Designing a minibinder for ribosomal protein uS8

A phenylalanine on a loop is the landmark of this site on uS8, a protein of the small ribosomal subunit. The binder facing it has 78 residues and meets the target with two helices. All structures and outcomes here are computed, so they are plausible but untested by experiment.

Target sequence: MVLLDPLADALSIIKNAEAVGKDSCTIRPASKLIGNVLKVMNDRGYIGDFEFVEDGKAGVYTVELIGRINKCGAIKPRYSVGVTEFERWEKQFLPAKNFGVLILTTPKGVISQYEARENNVGGQLLSFVY

Starting binder: DEGMTEEEKREKLKDEMIQPLMLFQIGANRLRYNLNKKARKMEEEGYISEEELQEFIKATQEFMDSLQELLEIIKSFN

The predicted pose of the binder on its target:
């Protein structure tokens, strides 16, 4: 079976597990990109701790759920965003000003739009969570 | 206020509708999560059936879907 979008699949697993009240979920397979997105979600308080677990293949993430996610998902396509364009994209994917985060890949790493603004960098949109 | 474009005034009114609804949705979602977690434990303990658990989860999901629909409608105002 070929995974068409592992990041989108991972975020769907997290959203669905949280909605039905599970304490945790498993993301398979693990990847650097997925792990970097999970780190931002953890830093922003949307998920609990997560850890990489060896499975003899690419590994898995075990993710602690804490009931802080209303919605999340991957952004397709991965739009390029300049430093002056964040508000436009926040309006499109987030419900209100100052609610939720956009997660993007930048020269400074995978970070939220808040850190991207502070560091005056643009990048490519990966996902949203609120 | 003075100096705002009509677009800025429209967006401010939309924000005034969205802010309290979003705060309510956040609270409602945390309630959904906690209630579903407790219902799952009740099913594990044998106090309710799997069918009752699924009915409860479905009801909470339908409630949250309605709140999301309201947010999407307001965001679509232009």
């Amino acid at each position: 079976m070929v995974l068409l979008d592992p990041l989108a699949d991972a975020l769907s697993i997290i959203k669905n597990a949280e909605a039905v009240g599970k304490d945790s979920c498993t993301i398979r397979p693990a990847s650097k990109l997925i792990g970097n997105v999970l780190k931002v979600m953890n830093d922003r308080g949307y998920i609990g701790d997560f850890e990489f677990v060896e499975d003899g293949k690419a590994g898995v993430y075990t993710v602690e759920l804490i009931g802080r996610i209303n919605k999340c998902g991957a952004i397709k396509p991965r739009y390029s965003v300049g430093v002056t364009e964040f508000e436009r994209w926040e309006k499109q994917f987030l419900p209100a000003k100052n609610f939720g985060v956009l997660i993007l890949t930048t020269p400074k790493g995978v970070i939220s739009q808040y850190e991207a603004r502070e560091n005056n960098v643009g990048g490519q949109l990966l996902s949203f969570v609120y | 206020d003075e100096g705002m474009t009509e677009e800025e005034k429209r967006e401010k009114l939309k924000d005034e509708m969205i802010q309290p609804l979003m705060l309510f949705q956040i609270g409602a979602n945390r309630l959904r999560y906690n209630l579903n977690k407790k219902a799952r434990k009740m099913e594990e303990e044998g106090y309710i059936s799997e069918e009752e658990l699924q009915e409860f989860i479905k009801a909470t999901q339908e409630f949250m879907d309605s709140l999301q629909e309201l947010l999407e409608i307001i965001k679509s105002f232009n």

Each round mutates the reference, meaning the best binder so far, beginning with this sequence.

1. Could isoleucine 18 to alanine, with glutamine 61 to leucine, give the binder a tighter hold on the target? Prediction: yes, a tighter hold. On the first helix, Ala18 only grazes target Pro95 and Ala96, where isoleucine rested against Ala96. On the second, Leu61 settles onto target Ala19, which glutamine hardly reached. Binder Asp15 and Gln19 also gain hydrogen bonds to the backbone of target Lys97. Either mutation could be responsible, and both enter the reference.

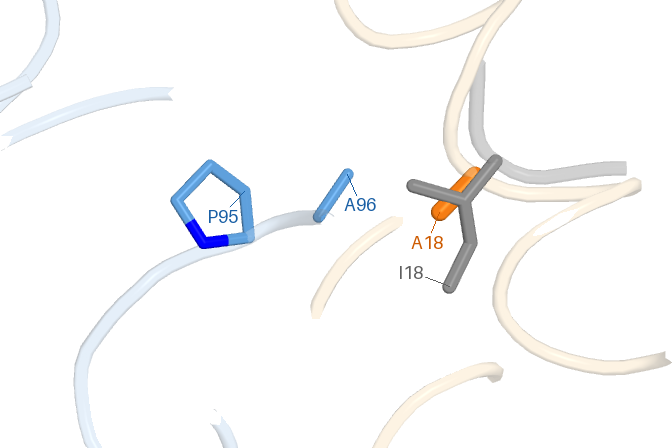
Isoleucine 18 to alanine beside target Pro95 and Ala96, with the old side chain gray, the new one orange and target residues blue. Each close-up shows one of several predicted models, with close polar atoms joined by dashes; the text goes by what most predictions agree on, which may be fewer bonds.

2. Does the tyrosine 33 to methionine variant retain less affinity than the reference? Prediction: yes, far less. Tyr33, on the first helix, lies against target Glu18, Gly21, Ile66 and Gly67 and hydrogen bonds to the backbone of Lys22 and Leu65. The variant cannot be placed reliably, but a flexible chain is probably a poor substitute for a broad ring here.

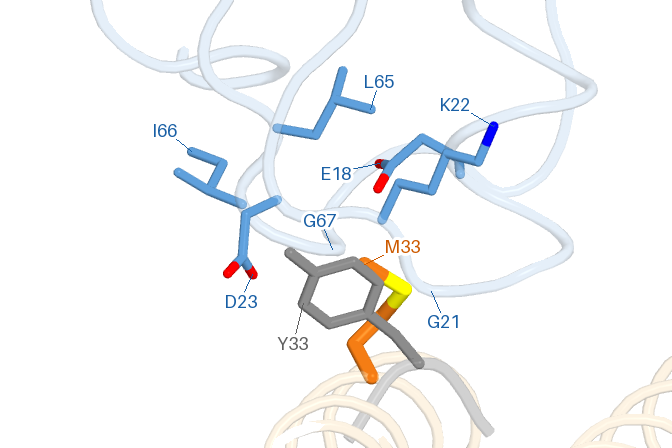
Tyrosine 33 to methionine among target Glu18, Gly21, Lys22 and Leu65 through Gly67.

3. Suppose you are considering glutamine 19 to methionine with lysine 75 to glutamine. Does this variant bind better or worse than the reference? Prediction: worse; binding drops. In the reference, binder Gln19 bonds to the backbone of target Lys97 and touches Phe99, while Lys75, on the second helix, bonds to the backbone of target Gln92. Disturbing either bond could explain the drop, though the variant's own contacts are uncertain.

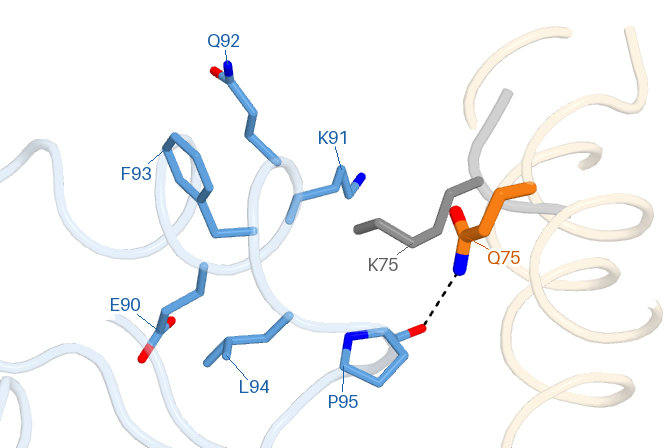
Lysine 75 to glutamine near target Glu90 through Pro95.

4. True or false: aspartate 15 to glutamate, with asparagine 29 to valine, makes a weaker binder. Prediction: true, it becomes weaker. Both sit on the first helix, Asp15 bonding to the backbone of target Lys97, and Asn29 to that of target Ile69 while resting on Asn70. Glutamate is longer than aspartate, and valine's side chain cannot hydrogen bond. Without a dependable model of the complex, neither can be singled out.

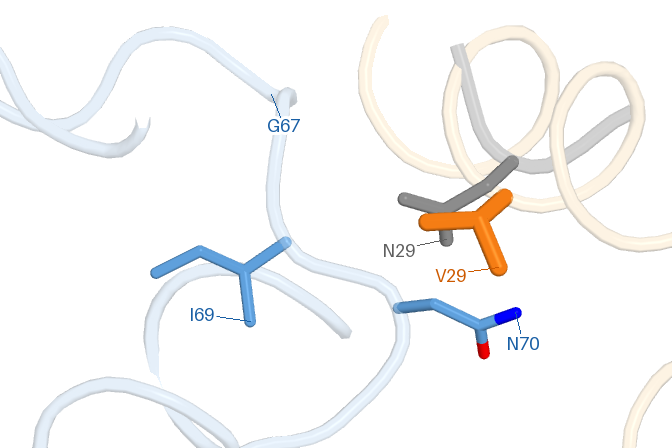
Asparagine 29 to valine beside target Gly67, Ile69 and Asn70.

5. Could tyrosine 33 to phenylalanine tighten the binder's hold? Prediction: yes, the hold tightens. Removing the hydroxyl ends the hydrogen bonds to target Lys22 and Leu65, but the ring keeps its other neighbours and now lies against Leu65. Together with round 2, this suggests that the ring is what matters, and that the hydroxyl's bonds may not repay the cost of taking it out of water. Phe33 joins the reference.

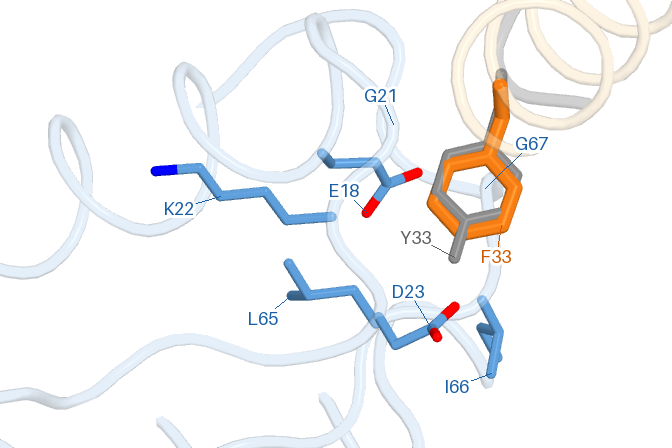
Tyrosine 33 to phenylalanine among target Glu18, Gly21, Lys22 and Leu65 through Gly67.

6. Does aspartate 15 to glutamate, with glutamine 19 to asparagine, leave less affinity than the reference has? Prediction: yes, it leaves less. Glu15 finds no lasting partner and Asn19 only skims target Ala96, so neither bonds to target Lys97. Binder Met22 also loses touch with target Asn70, Phe99 and Tyr130. Each mutation preserves its functional group, which points to side-chain length as the problem.

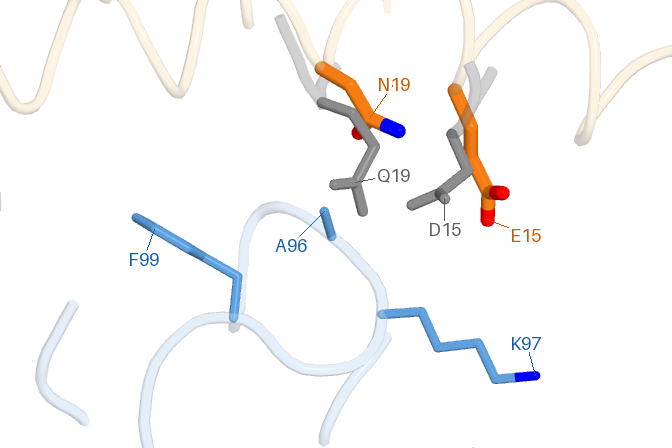
Glutamine 19 to asparagine and aspartate 15 to glutamate near target Ala96, Lys97 and Phe99.

7. Would glutamine 19 to methionine, with lysine 75 to arginine, bind better or worse than the reference? Prediction: much worse; binding drops sharply. Met19 makes no stable contact. Arg75 leans on target Pro95 but lacks lysine's hydrogen bonds to the backbone of Lys91, Gln92 and Leu94, despite carrying the same charge. Binder Asp15 loses its bond too, and Met22 trades target Asn70 and Tyr130 for Ala96. The two mutations' shares cannot be separated.

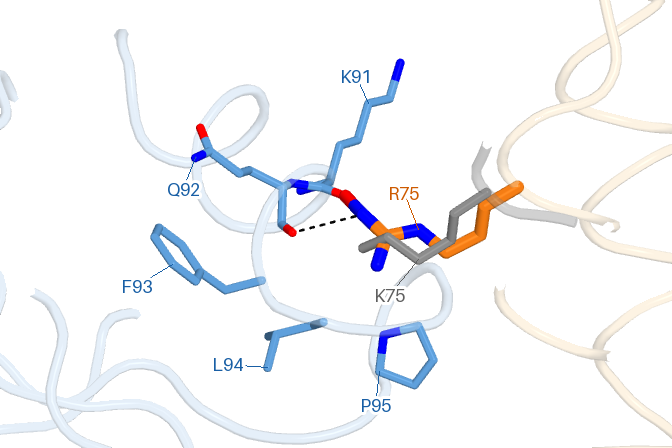
Lysine 75 to arginine beside target Lys91 through Pro95.

8. True or false: isoleucine 26 to alanine weakens binding. Prediction: true, binding weakens. Ile26, on the first helix, presses against target Phe99, whereas alanine merely brushes Asn70. Binder Met22 and Asn29 also stop packing against that asparagine. A bulky nonpolar side chain seems necessary to reach the target's ring and keep its own neighbours seated.

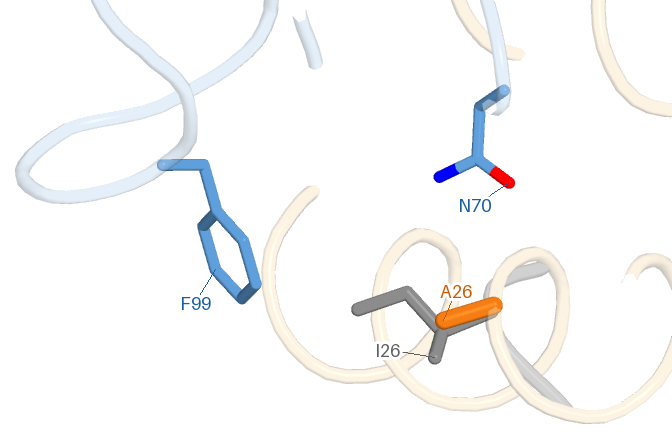
Isoleucine 26 to alanine near target Asn70 and Phe99.

9. Could aspartate 15 to tyrosine, with asparagine 36 to tryptophan, give a tighter hold? Prediction: no, a far looser one. Binder Asp15 bonds to the backbone of target Lys97. Farther along the same helix, Asn36 bonds to the backbone of target Ala19 and touches Val20. No trustworthy arrangement emerges for the variant, but large rings may fit badly where short polar groups approach the backbone.

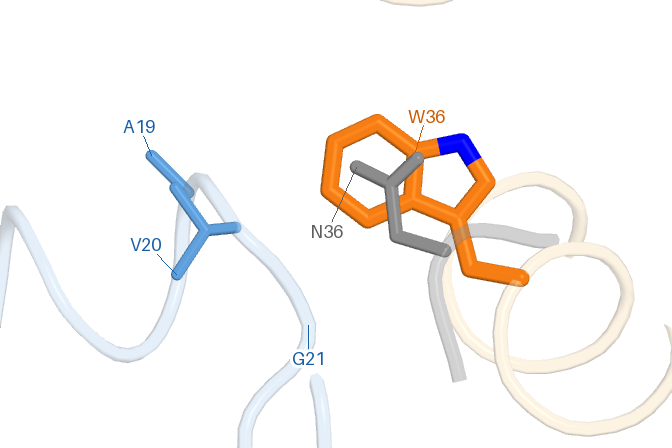
Asparagine 36 to tryptophan beside target Ala19, Val20 and Gly21.

10. Does the variant with arginine 30 to serine and asparagine 36 to aspartate retain less affinity than the reference? Prediction: yes, much less. Serine removes a positive charge from the first helix near target Arg68, which should ease repulsion. Aspartate, however, cannot donate a hydrogen bond to the backbone of target Ala19 as asparagine can. That makes Asp36 the likelier cause, although it is not tested alone and the variant's placement is unresolved.

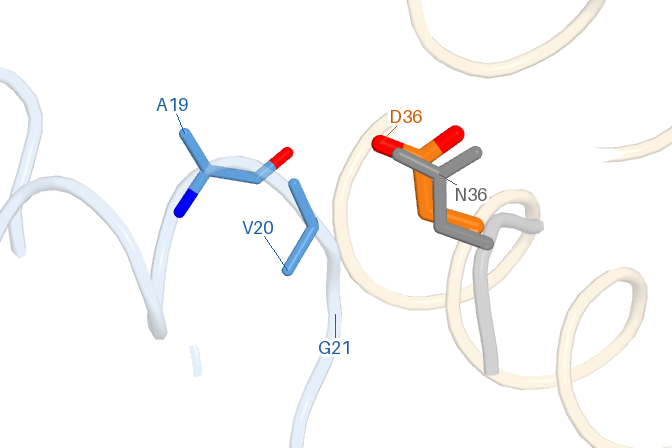
Asparagine 36 to aspartate beside target Ala19, Val20 and Gly21.

11. If you ordered the glutamine 19 to aspartate variant, should you expect better or worse binding? Prediction: far worse. Asp19 scarcely reaches target Ala96 and gives up glutamine's contacts with Lys97 and Phe99. Binder Asp15, Met22 and Leu23 lose contacts as well. This mutation isolates position 19, and with the methionine and asparagine variants it suggests a need for both glutamine's reach and its amide.

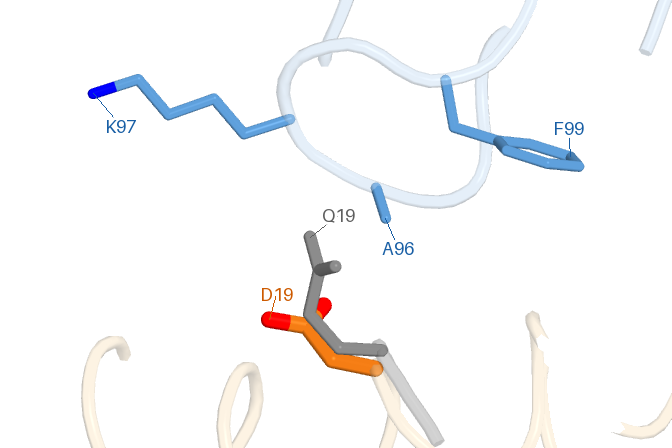
Glutamine 19 to aspartate near target Ala96, Lys97 and Phe99.

12. True or false: asparagine 29 to histidine makes a weaker binder. Prediction: true, much weaker. Locally, histidine looks attractive, keeping the backbone bond to target Ile69 and adding a hydrogen bond to Glu18. Yet binder Asp15 and Gln19 lose their bonds to target Lys97, and Gln19 leaves Phe99. The larger side chain may shift the helix, gaining nearby at a greater cost farther away.

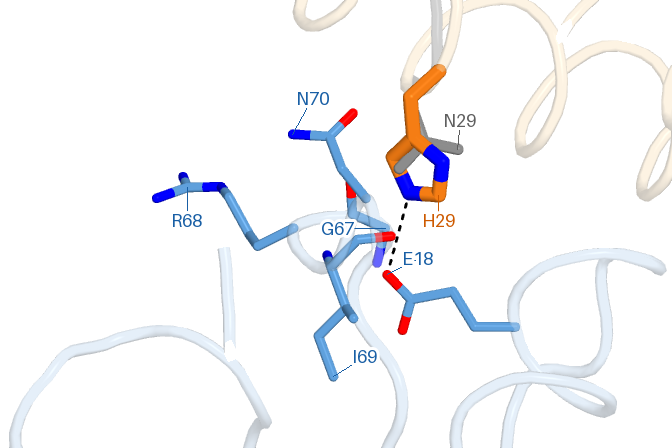
Asparagine 29 to histidine among target Glu18 and Gly67 through Asn70.

13. Could arginine 32 to asparagine strengthen the hold? Prediction: no, it loosens greatly. Arg32, on the first helix, lies against target Ala19, while the shorter asparagine keeps no steady partner. Binder Asn29 gains a backbone bond to target Gly67, but the bonds to target Lys97 disappear and binder Met22 leaves Asn70. Arginine's long chain may help brace the helix.

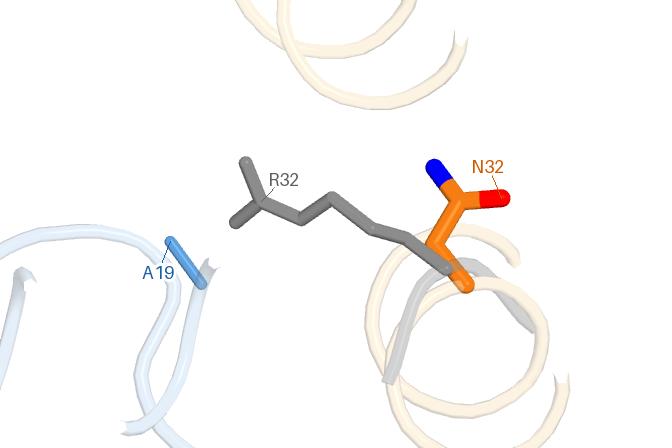
Arginine 32 to asparagine beside target Ala19.

14. Does leucine 23 to serine, with arginine 30 to leucine, leave less affinity than the reference has? Prediction: no, the variant holds more. Ser23 largely withdraws from target Phe99, and binder Gln25 eases off Asn70. Leu30, however, rests on target Gly67, whose backbone gains a bond from binder Asn29. Replacing repulsion near target Arg68 with packing is a plausible explanation, though neither mutation is tested alone. Both enter the reference.

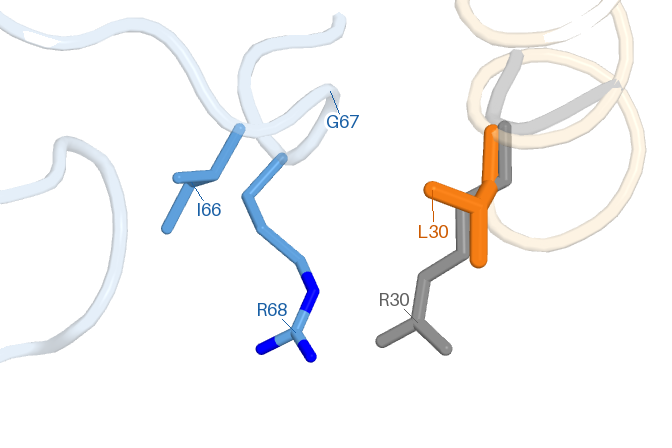
Arginine 30 to leucine beside target Ile66, Gly67 and Arg68.

15. Does the glutamine 25 to methionine variant bind better or worse than the reference? Prediction: better; binding improves. Either side chain at this first-helix position only grazes target Asn70, so the contacts do not explain the gain. Met25 is carried forward.

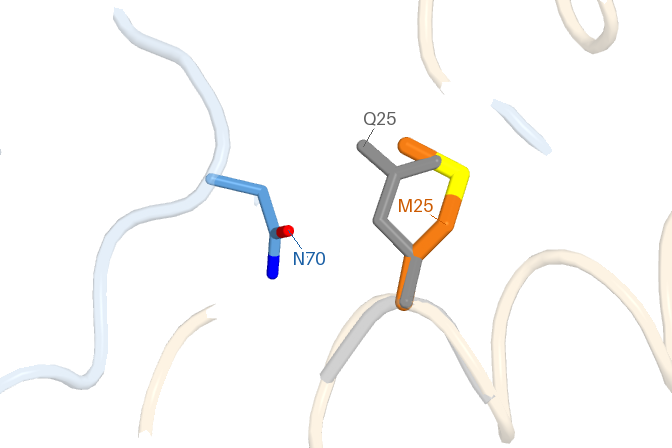
Glutamine 25 to methionine near target Asn70.

16. True or false: methionine 22 to glutamate weakens the binder. Prediction: true, by a wide margin. Met22, on the first helix, nestles among target Asn70, Pro95, Phe99 and Tyr130. The variant's binding geometry is uncertain, but putting a charge into this largely nonpolar pocket is probably costly.

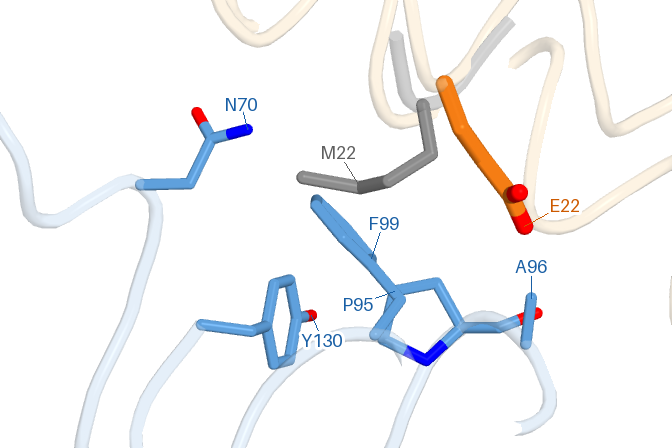
Methionine 22 to glutamate among target Asn70, Pro95, Ala96, Phe99 and Tyr130.

17. Could leucine 71 to phenylalanine give a tighter hold? Prediction: no, a looser one. Both side chains reach from the second helix to target Pro95, so the contacts offer no clear reason. The rigid ring may simply fit less comfortably.

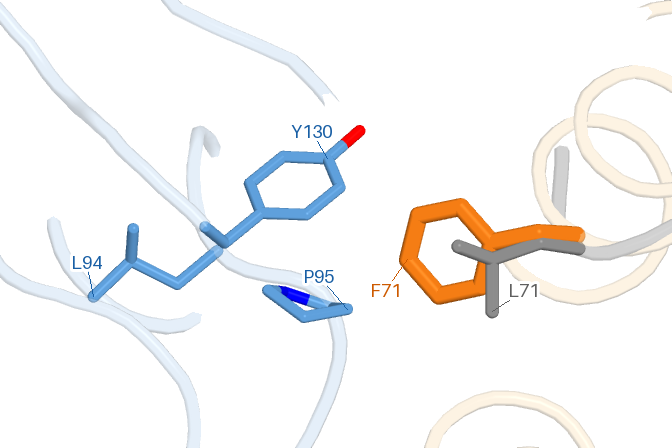
Leucine 71 to phenylalanine near target Leu94, Pro95 and Tyr130.

The best design is the reference from round 15, predicted to bind far better than the start. It carries Ala18, Ser23, Met25, Leu30, Phe33 and Leu61.

Final binder: DEGMTEEEKREKLKDEMAQPLMSFMIGANLLRFNLNKKARKMEEEGYISEEELQEFIKATLEFMDSLQELLEIIKSFN

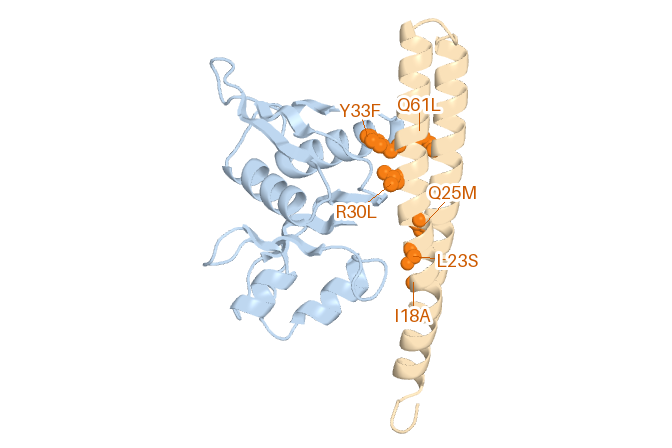
The final complex, with the target pale blue, the binder pale orange and side chains that differ from the start as orange spheres.

Against this target, the predictions favor a first helix that combines nonpolar packing with hydrogen bonds to the target's backbone. Binder Met22 and Ile26 supply nonpolar bulk around target Phe99, Phe33 sets a plain aromatic ring against target Gly21 and Leu65 through Gly67, and the long Arg32 covers target Ala19. The backbone bonds come from closely sized polar side chains: binder Gln19 and Asn29 most clearly, with Asp15, Asn36 and the second helix's Lys75 supported only by paired mutations.

The predictions also favor methionine at binder position 25, leucine over phenylalanine at 71 and, with less certain credit, leucines at 30 and 61. They argue against a charge at 22, losing the ring at 33, shrinking 26 or 32, resizing the backbone-bonding residues, and probably a positive charge facing target Arg68.